Nanobody mutations against a bacterial NIPSNAP family protein

A phenylalanine on a helix is the landmark of this site on the target, a bacterial NIPSNAP family protein. The site also takes in other helical residues, a loop and a strand.

Target sequence: MTMLCIIRYEIDPFQRDAFKHYAEQWGRIIPRCGGHLVGYFLPWQGTNYVGWGLIALESLSAYETYQERLRQDPDAQKNFAFAHEKRFISKEERNFVEVVDGTFDIPAMKP

Starting nanobody: QVQLQESGGGLVQAGGSLRLSCAAAGRTSGLNSMGWFRQAPGKEREFVGTMNEGSGFTYYADSVKGRFIISRDNAKNTVYLQMNSLKPEDTAVYYCAASRRYYLKEEDVAYWGQGTQVTVSS

Predicted starting complex, target first:
Amino acid sequence: MTMLCIIRYEIDPFQRDAFKHYAEQWGRIIPRCGGHLVGYFLPWQGTNYVGWGLIALESLSAYETYQERLRQDPDAQKNFAFAHEKRFISKEERNFVEVVDGTFDIPAMKP
Amino acid sequence: QVQLQESGGGLVQAGGSLRLSCAAAGRTSGLNSMGWFRQAPGKEREFVGTMNEGSGFTYYADSVKGRFIISRDNAKNTVYLQMNSLKPEDTAVYYCAASRRYYLKEEDVAYWGQGTQVTVSS
Repeated sequence: MTMLCIIRYEIDPFQRDAFKHYAEQWGRIIPRCGGHLVGYFLPWQGTNYVGWGLIALESLSAYETYQERLRQDPDAQKNFAFAHEKRFISKEERNFVEVVDGTFDIPAMKP
Repeated sequence: QVQLQESGGGLVQAGGSLRLSCAAAGRTSGLNSMGWFRQAPGKEREFVGTMNEGSGFTYYADSVKGRFIISRDNAKNTVYLQMNSLKPEDTAVYYCAASRRYYLKEEDVAYWGQGTQVTVSS
């Protein structure tokens, strides 16, 4: 079963570039910690303050292993501290969903 | 509504350790951050450290980095503050705090505990 962790961010629209930098760091860090990063997404049309991060995993146990590696990664710790110092995220919601077979084709999931 | 209950405070000698607990009851599903503040006599309440509820990442005040560790037991809805290498200047009332916001800022705290006294003797 493939599952997806969908993170909805409410961000300070005046700090969009700070959130972009934050997401770029995750682009390098998440894969080396075992996460299958689908992508980070900035607001474009609709809201000016909602961003998204999507990570695919094989299971909840794979997610827990990935999270532990992430928490121990020095650059991940620095990226979290950067967000805390700049305060561009006001709220984060994490949702875990099951992927319907045959509807998900993300290059990061291919070896 | 959320009720926070601290425990584990007490008297300890300098260099010692103490673990505080904060049990959360009620509708906790909307919380984004939990953590700790402290207030020494005659001083303003100050930030100690926080844990993001979604990711488990922690962030600490400079004065406690490397000595204090925040952890969580999800099954018990309990956040802990492990305080090591305690100094007399750590003497304070310690408050558990929870916020619906990503960062644990005093002005954004939605729920406060009653506080637990920690006294560090020389």

That landmark is target Phe80. Numbering runs sequentially along each chain and follows no antibody scheme. Every structure and binding outcome here is predicted by computation, and none is measured. Each mutant is built on and compared with the reference, the best design so far. The first reference is the starting nanobody, which has no reliable placement on the target.

1. N32R, in CDR1, gives a predicted loss. A small neutral amide becomes a long cationic side chain. Neither version docks convincingly, so contacts cannot explain the result, and Asn32 stays.

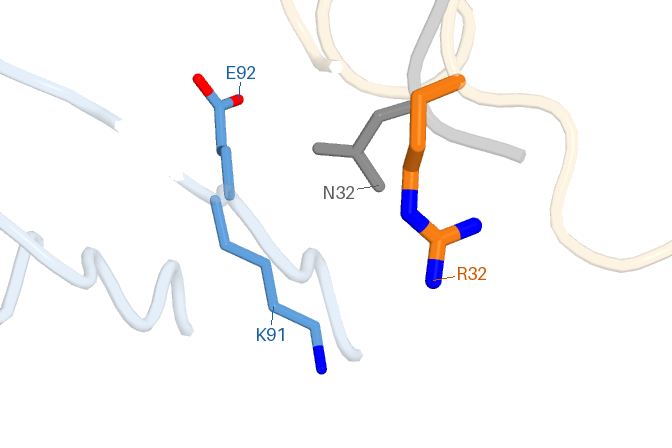
N32R near target Lys91 and Glu92, with the old side chain gray, the new one orange and target residues blue. Throughout, dashed lines are the polar contacts of just the one model drawn; the description keeps to bonds found in a majority of the models.

2. G56P+Y59F+R101N+Y102R, spanning CDR2 and CDR3, is a predicted loss. The binding mode remains uncertain, and the four effects cannot be separated. None of the mutations is kept.

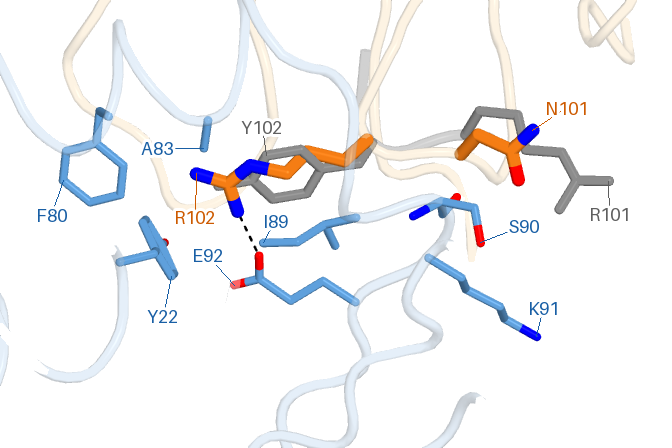
Y102R and R101N with target residues including Phe80, Ile89 and Glu92.

3. Y102F, in CDR3, brings a predicted gain and becomes the reference. The nanobody now has a defined pose, with Phe102 against target Phe80, Ile89, Ser90 and Glu92 and a backbone-to-backbone hydrogen bond to Ser90. Only a hydroxyl is removed, which suggests that this partly hydrophobic spot prefers a plain ring.

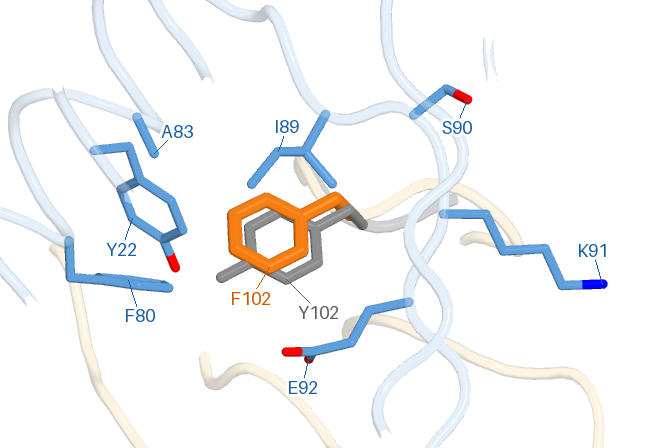
Y102F with target Phe80, Ile89, Ser90, Glu92 and their neighbours.

4. S55G+T58N+L104F+D108N produces a large predicted loss. In the reference, CDR2 Ser55 makes a backbone hydrogen bond with target Arg71, and Thr58 grazes target Phe80. In CDR3, Leu104 brushes target His84 and Asp108 has no stable partner. The mutant cannot be placed reliably, and no single mutation can be blamed.

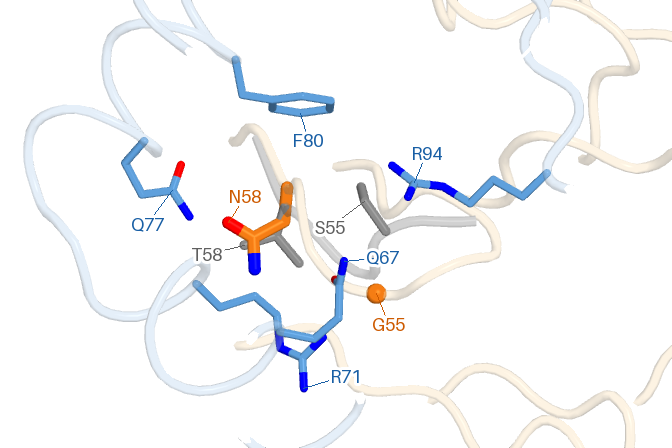
S55G and T58N, overlaid on the reference pose, near target Gln67, Arg71, Gln77 and Phe80.

5. G54D, in CDR2, comes out as a predicted loss. Gly54 lies just within reach of target Tyr63 and Arg94. An aspartate might in principle pair with that arginine, but the pose becomes uncertain. The loop may need glycine's small size or backbone freedom.

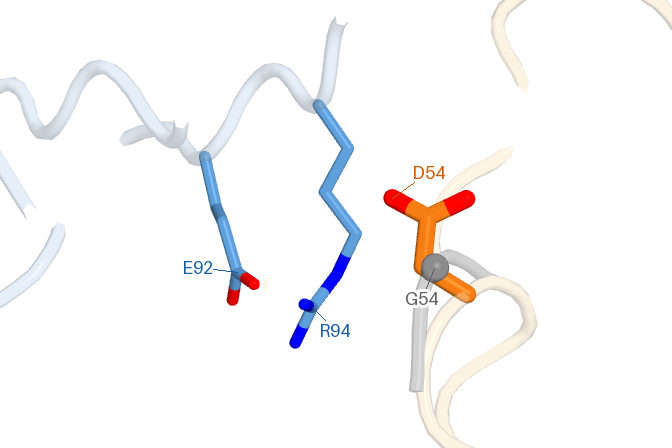
G54D beside target Glu92 and Arg94.

6. F57T, in CDR2, causes a large predicted loss. Phe57 rests on a helical patch formed by target Trp26, Leu70, Arg71, Ala76, Gln77 and Phe80. With threonine, no dependable pose remains, probably because it is too short and polar to cover this largely hydrophobic surface.

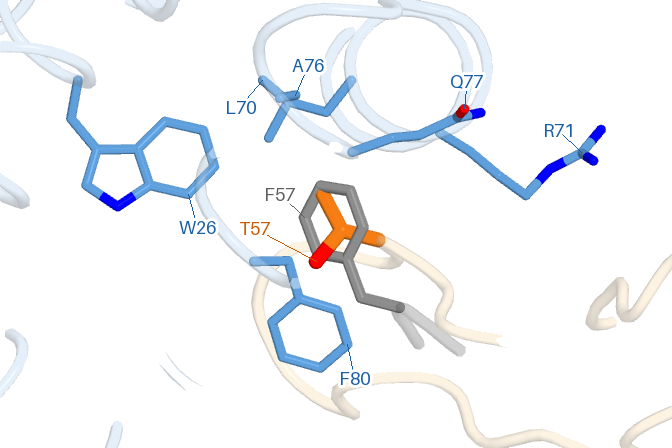
F57T with target Trp26, Leu70, Arg71, Ala76, Gln77 and Phe80.

7. F57G is also a large predicted loss. Glycine leaves no side chain to meet the helical patch, and the nanobody again has no clear placement. Nonpolar bulk here appears to anchor CDR2.

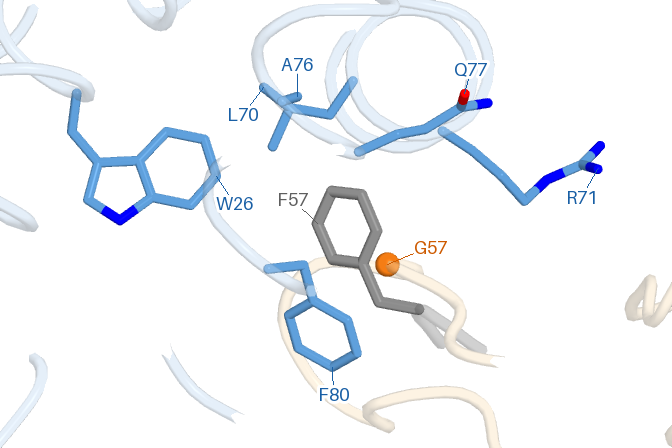
F57G among target residues including Trp26, Leu70 and Phe80.

8. F57L yields a large predicted gain and is carried forward. Leucine keeps the contacts with target Trp26, Ala76, Gln77 and Phe80 but gives up Leu70 and Arg71, and binder Ser55 loses its bond to Arg71. In return, binder Thr50 meets target His84, Gly54 makes a backbone hydrogen bond with target Gln67, and Phe102 reaches target Ala83. A smaller side chain that is still hydrophobic seems to let both loops settle better.

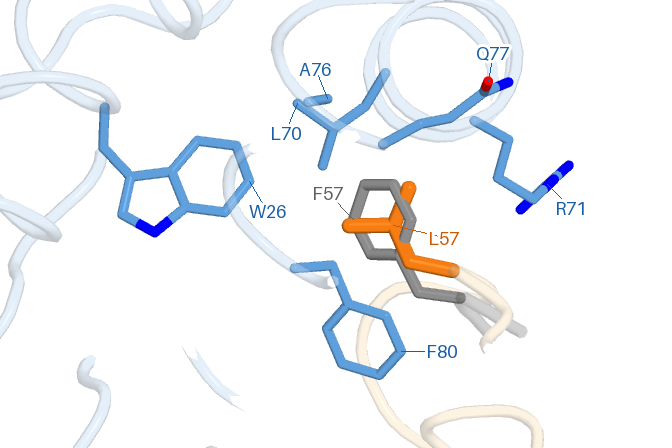
F57L with target Trp26, Ala76, Gln77, Phe80 and nearby residues.

9. Y103V, in CDR3, makes a predicted gain and joins the reference. Tyr103 lies against target Ala83, His84, Arg87 and Ile89 and hydrogen-bonds to the backbone of Ala83, Phe88 and Ile89. Valine touches only His84 and Arg87. However, binder Leu104 gains a backbone hydrogen bond with target His84, and binder Tyr59 now contacts and hydrogen-bonds to target Glu85. A better fit for these other residues may outweigh what the tyrosine supplies.

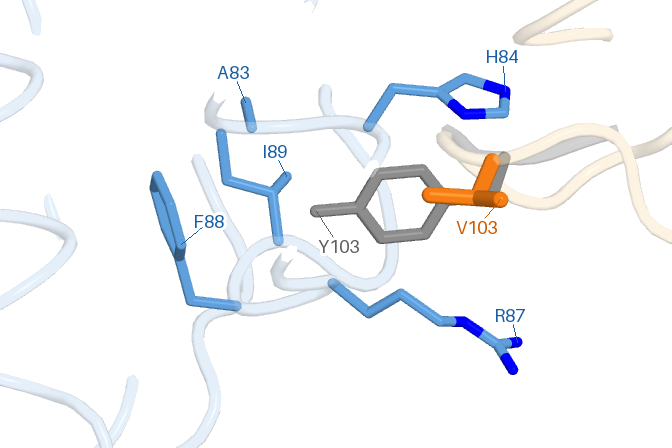
Y103V beside target Ala83, His84, Arg87, Phe88 and Ile89.

10. M34I+Y59L+R101L+K105R is a predicted gain, and all four mutations are kept. In CDR2, Leu59 retains the tyrosine's packing against target Phe80, Ala81 and His84 but lets go of Glu85. The others behave like their predecessors: CDR1 Ile34 has no lasting target contact, while in CDR3 Leu101 skims target Ser90 and Arg105 lies against the like-charged target Arg87. Binder Thr50 also picks up target Phe80, and Leu57 reaches target Leu70. Better hydrophobic packing is a plausible cause, but the credit belongs to the set.

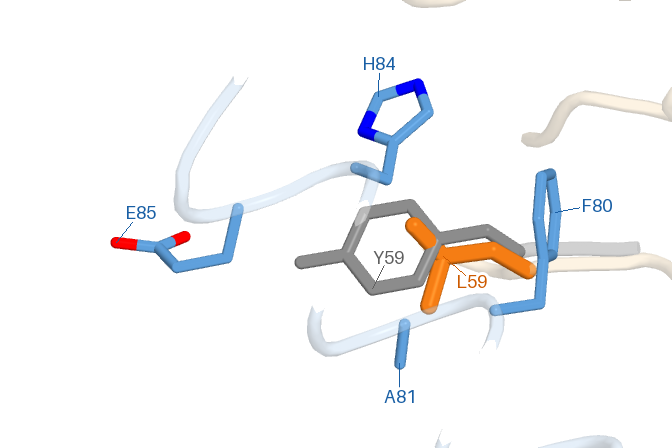
Y59L with target Phe80, Ala81, His84 and Glu85.

11. N52V, in CDR2, leads to a large predicted loss. Asn52 both touches target Phe80 and hydrogen-bonds to target Glu92. Valine's branched hydrocarbon cannot make that bond, and the mutant has no trustworthy pose. A compact polar group seems to matter here.

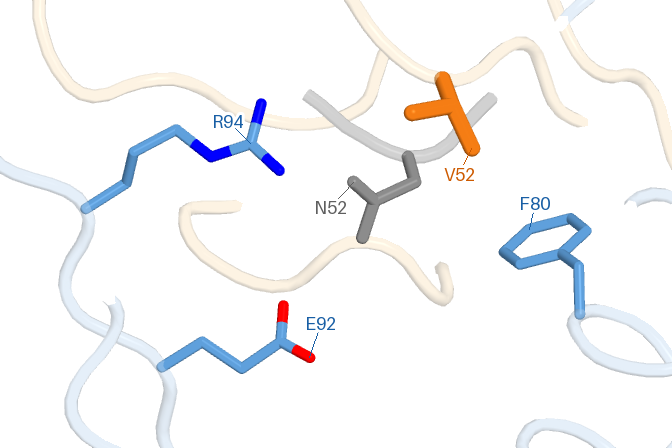
N52V near target Phe80, Glu92 and Arg94.

12. L57H results in a large predicted loss. Leucine's packing against target Trp26, Leu70, Ala76, Gln77 and Phe80 gives way to an uncertain placement. Histidine has bulk, but its ring is probably too polar for this patch.

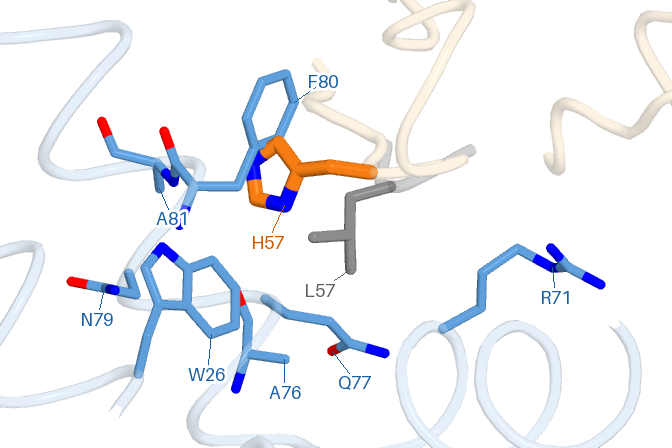
L57H, overlaid on the reference pose, with target residues including Trp26, Gln77 and Phe80.

13. With N52R, the predicted loss is large. Arginine still touches target Phe80 and forms a salt bridge with Glu92, but it brings positive charge close to target Arg94, and binder Thr50 loses target His84. Repulsion and extra length probably cost more than the salt bridge returns.

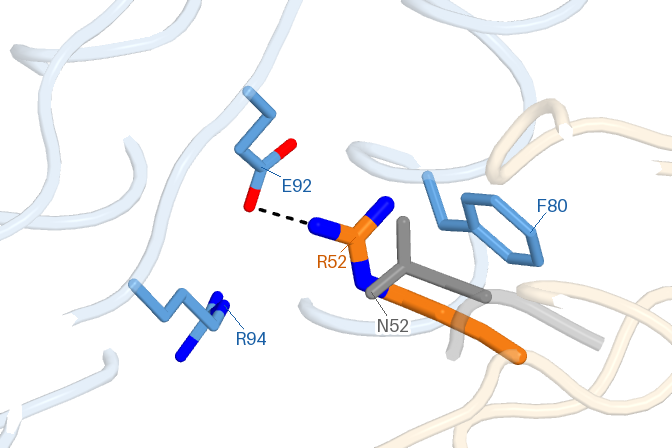
N52R near target Phe80, Glu92 and Arg94.

14. L57F, a return to the starting residue, gives a predicted loss. The ring regains target Arg71, and binder Ser55 and Thr58 make backbone hydrogen bonds with target Arg71 and Gln77, respectively. Meanwhile binder Thr50 leaves target Phe80, and Leu104 loses its bond to target His84. The fit around Phe80 and His84 appears to be worth more than the added contacts.

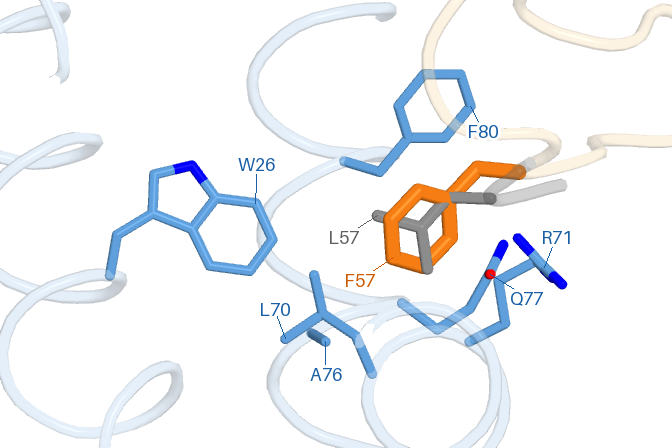
L57F with target Trp26, Leu70, Arg71, Ala76, Gln77 and Phe80.

15. R100Y, in CDR3, leaves predicted binding essentially unchanged. Either residue only grazes target Ser90 and Lys91, although the mutant loses the contact between binder Asn32 and target Lys91. The position looks peripheral, and the reference keeps Arg100.

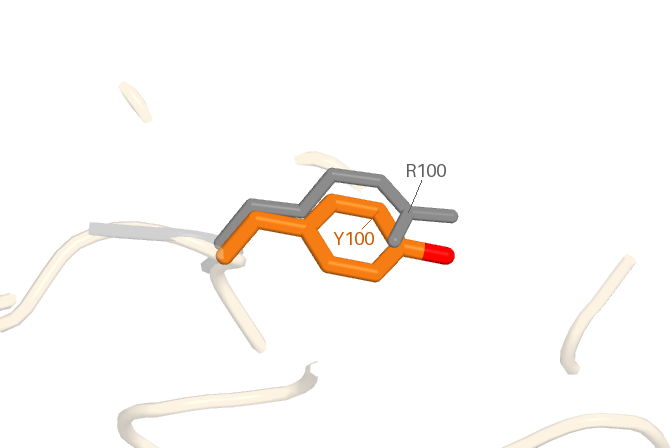
R100Y, with no target residue near enough to be drawn.

16. G56I+R100K+F102R+L104F incurs a large predicted loss. In the reference, Gly56 lightly touches target Arg71, Arg100 sits at the rim, Phe102 lies against target Phe80, Ala83, Ile89 and Glu92, and Leu104 bonds to target His84. The mutant has no settled pose. A charge in place of the Phe102 ring is a likely contributor, but its effect is not isolated.

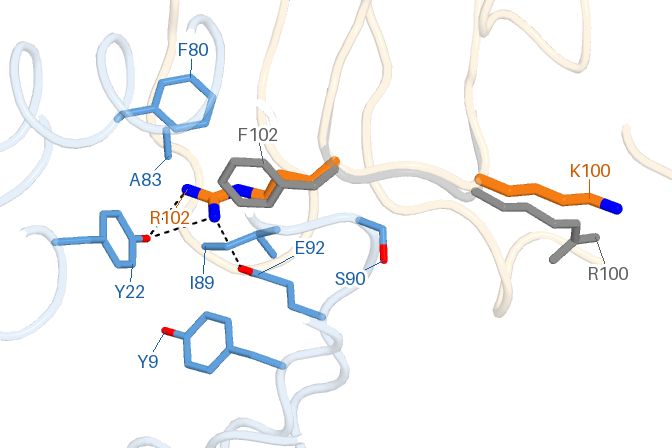
F102R and R100K with target residues including Phe80, Ile89, Ser90 and Glu92.

17. F102W ends in a predicted loss. Tryptophan keeps the phenylalanine's contacts, spreads onto target His84, Ser90 and Lys91, and hydrogen-bonds to Glu92. Binder Gly54 and Ser55 gain backbone bonds with target Tyr63 and Gln67. Yet binder Asn52 loses its bond to Glu92, and Leu57 slips off target Gln77. The larger ring may displace interactions more useful than those it adds.

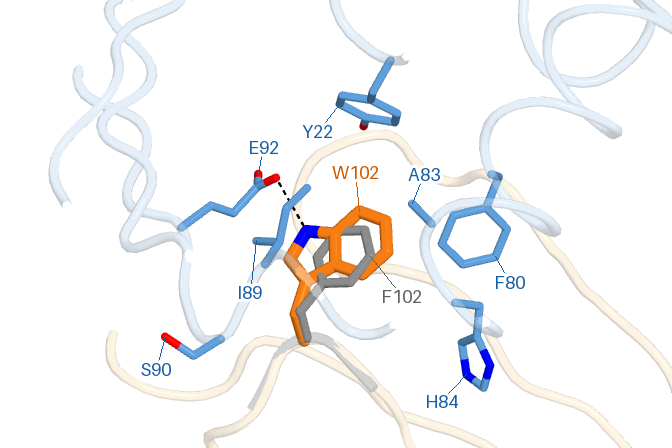
F102W with target Phe80, His84, Ile89, Glu92 and their neighbours.

18. V103A is predicted to be about neutral. Alanine keeps target His84 but no longer reaches Arg87, and binder Thr50 loses His84. Two new links may compensate: binder Arg105 hydrogen-bonds to the backbone of target Glu85, and binder Asp108 forms a salt bridge with target Arg87. Val103 stays.

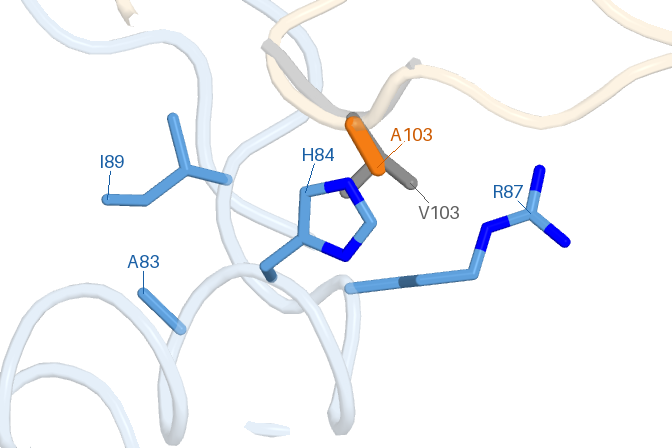
V103A beside target Ala83, His84, Arg87 and Ile89.

The best design overall is mutant 10, which carries M34I+F57L+Y59L+R101L+Y102F+Y103V+K105R. It shows a large predicted gain over the start and has a confidently modelled interface.

Final nanobody: QVQLQESGGGLVQAGGSLRLSCAAAGRTSGLNSIGWFRQAPGKEREFVGTMNEGSGLTLYADSVKGRFIISRDNAKNTVYLQMNSLKPEDTAVYYCAASRLFVLREEDVAYWGQGTQVTVSS

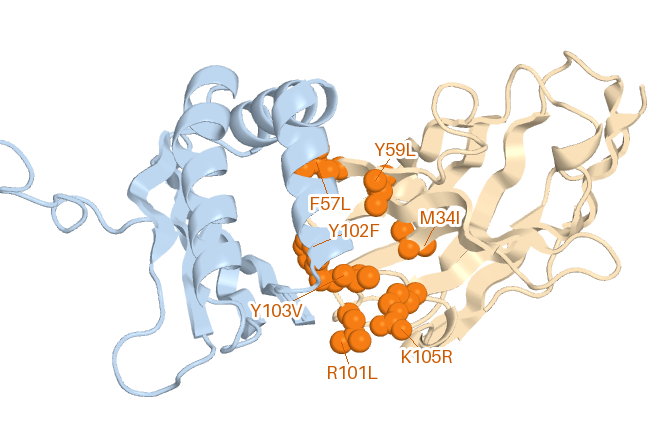
The final complex, with the target pale blue, the binder pale orange and side chains that differ from the start as orange spheres.

The predictions favor a binder that surrounds target Phe80 with moderately sized side chains, here Thr50, Asn52, Leu57, Leu59 and Phe102. Binder position 57 does best with leucine against the patch around target Trp26. Phenylalanine is poorer there, and glycine, threonine and histidine are strongly disfavored. Position 102 prefers phenylalanine to tyrosine or tryptophan, with its backbone bonded to target Ser90. Position 52 suits a small, neutral hydrogen-bond donor for target Glu92, whose backbone is also bonded by binder Asn32.

Near target His84, valine or alanine is enough at binder position 103, and the best design keeps a backbone bond through Leu104. The predictions argue against aspartate at binder position 54, a long cationic side chain beside target Arg94, and larger rings that add contacts of their own while disturbing those of other binder residues.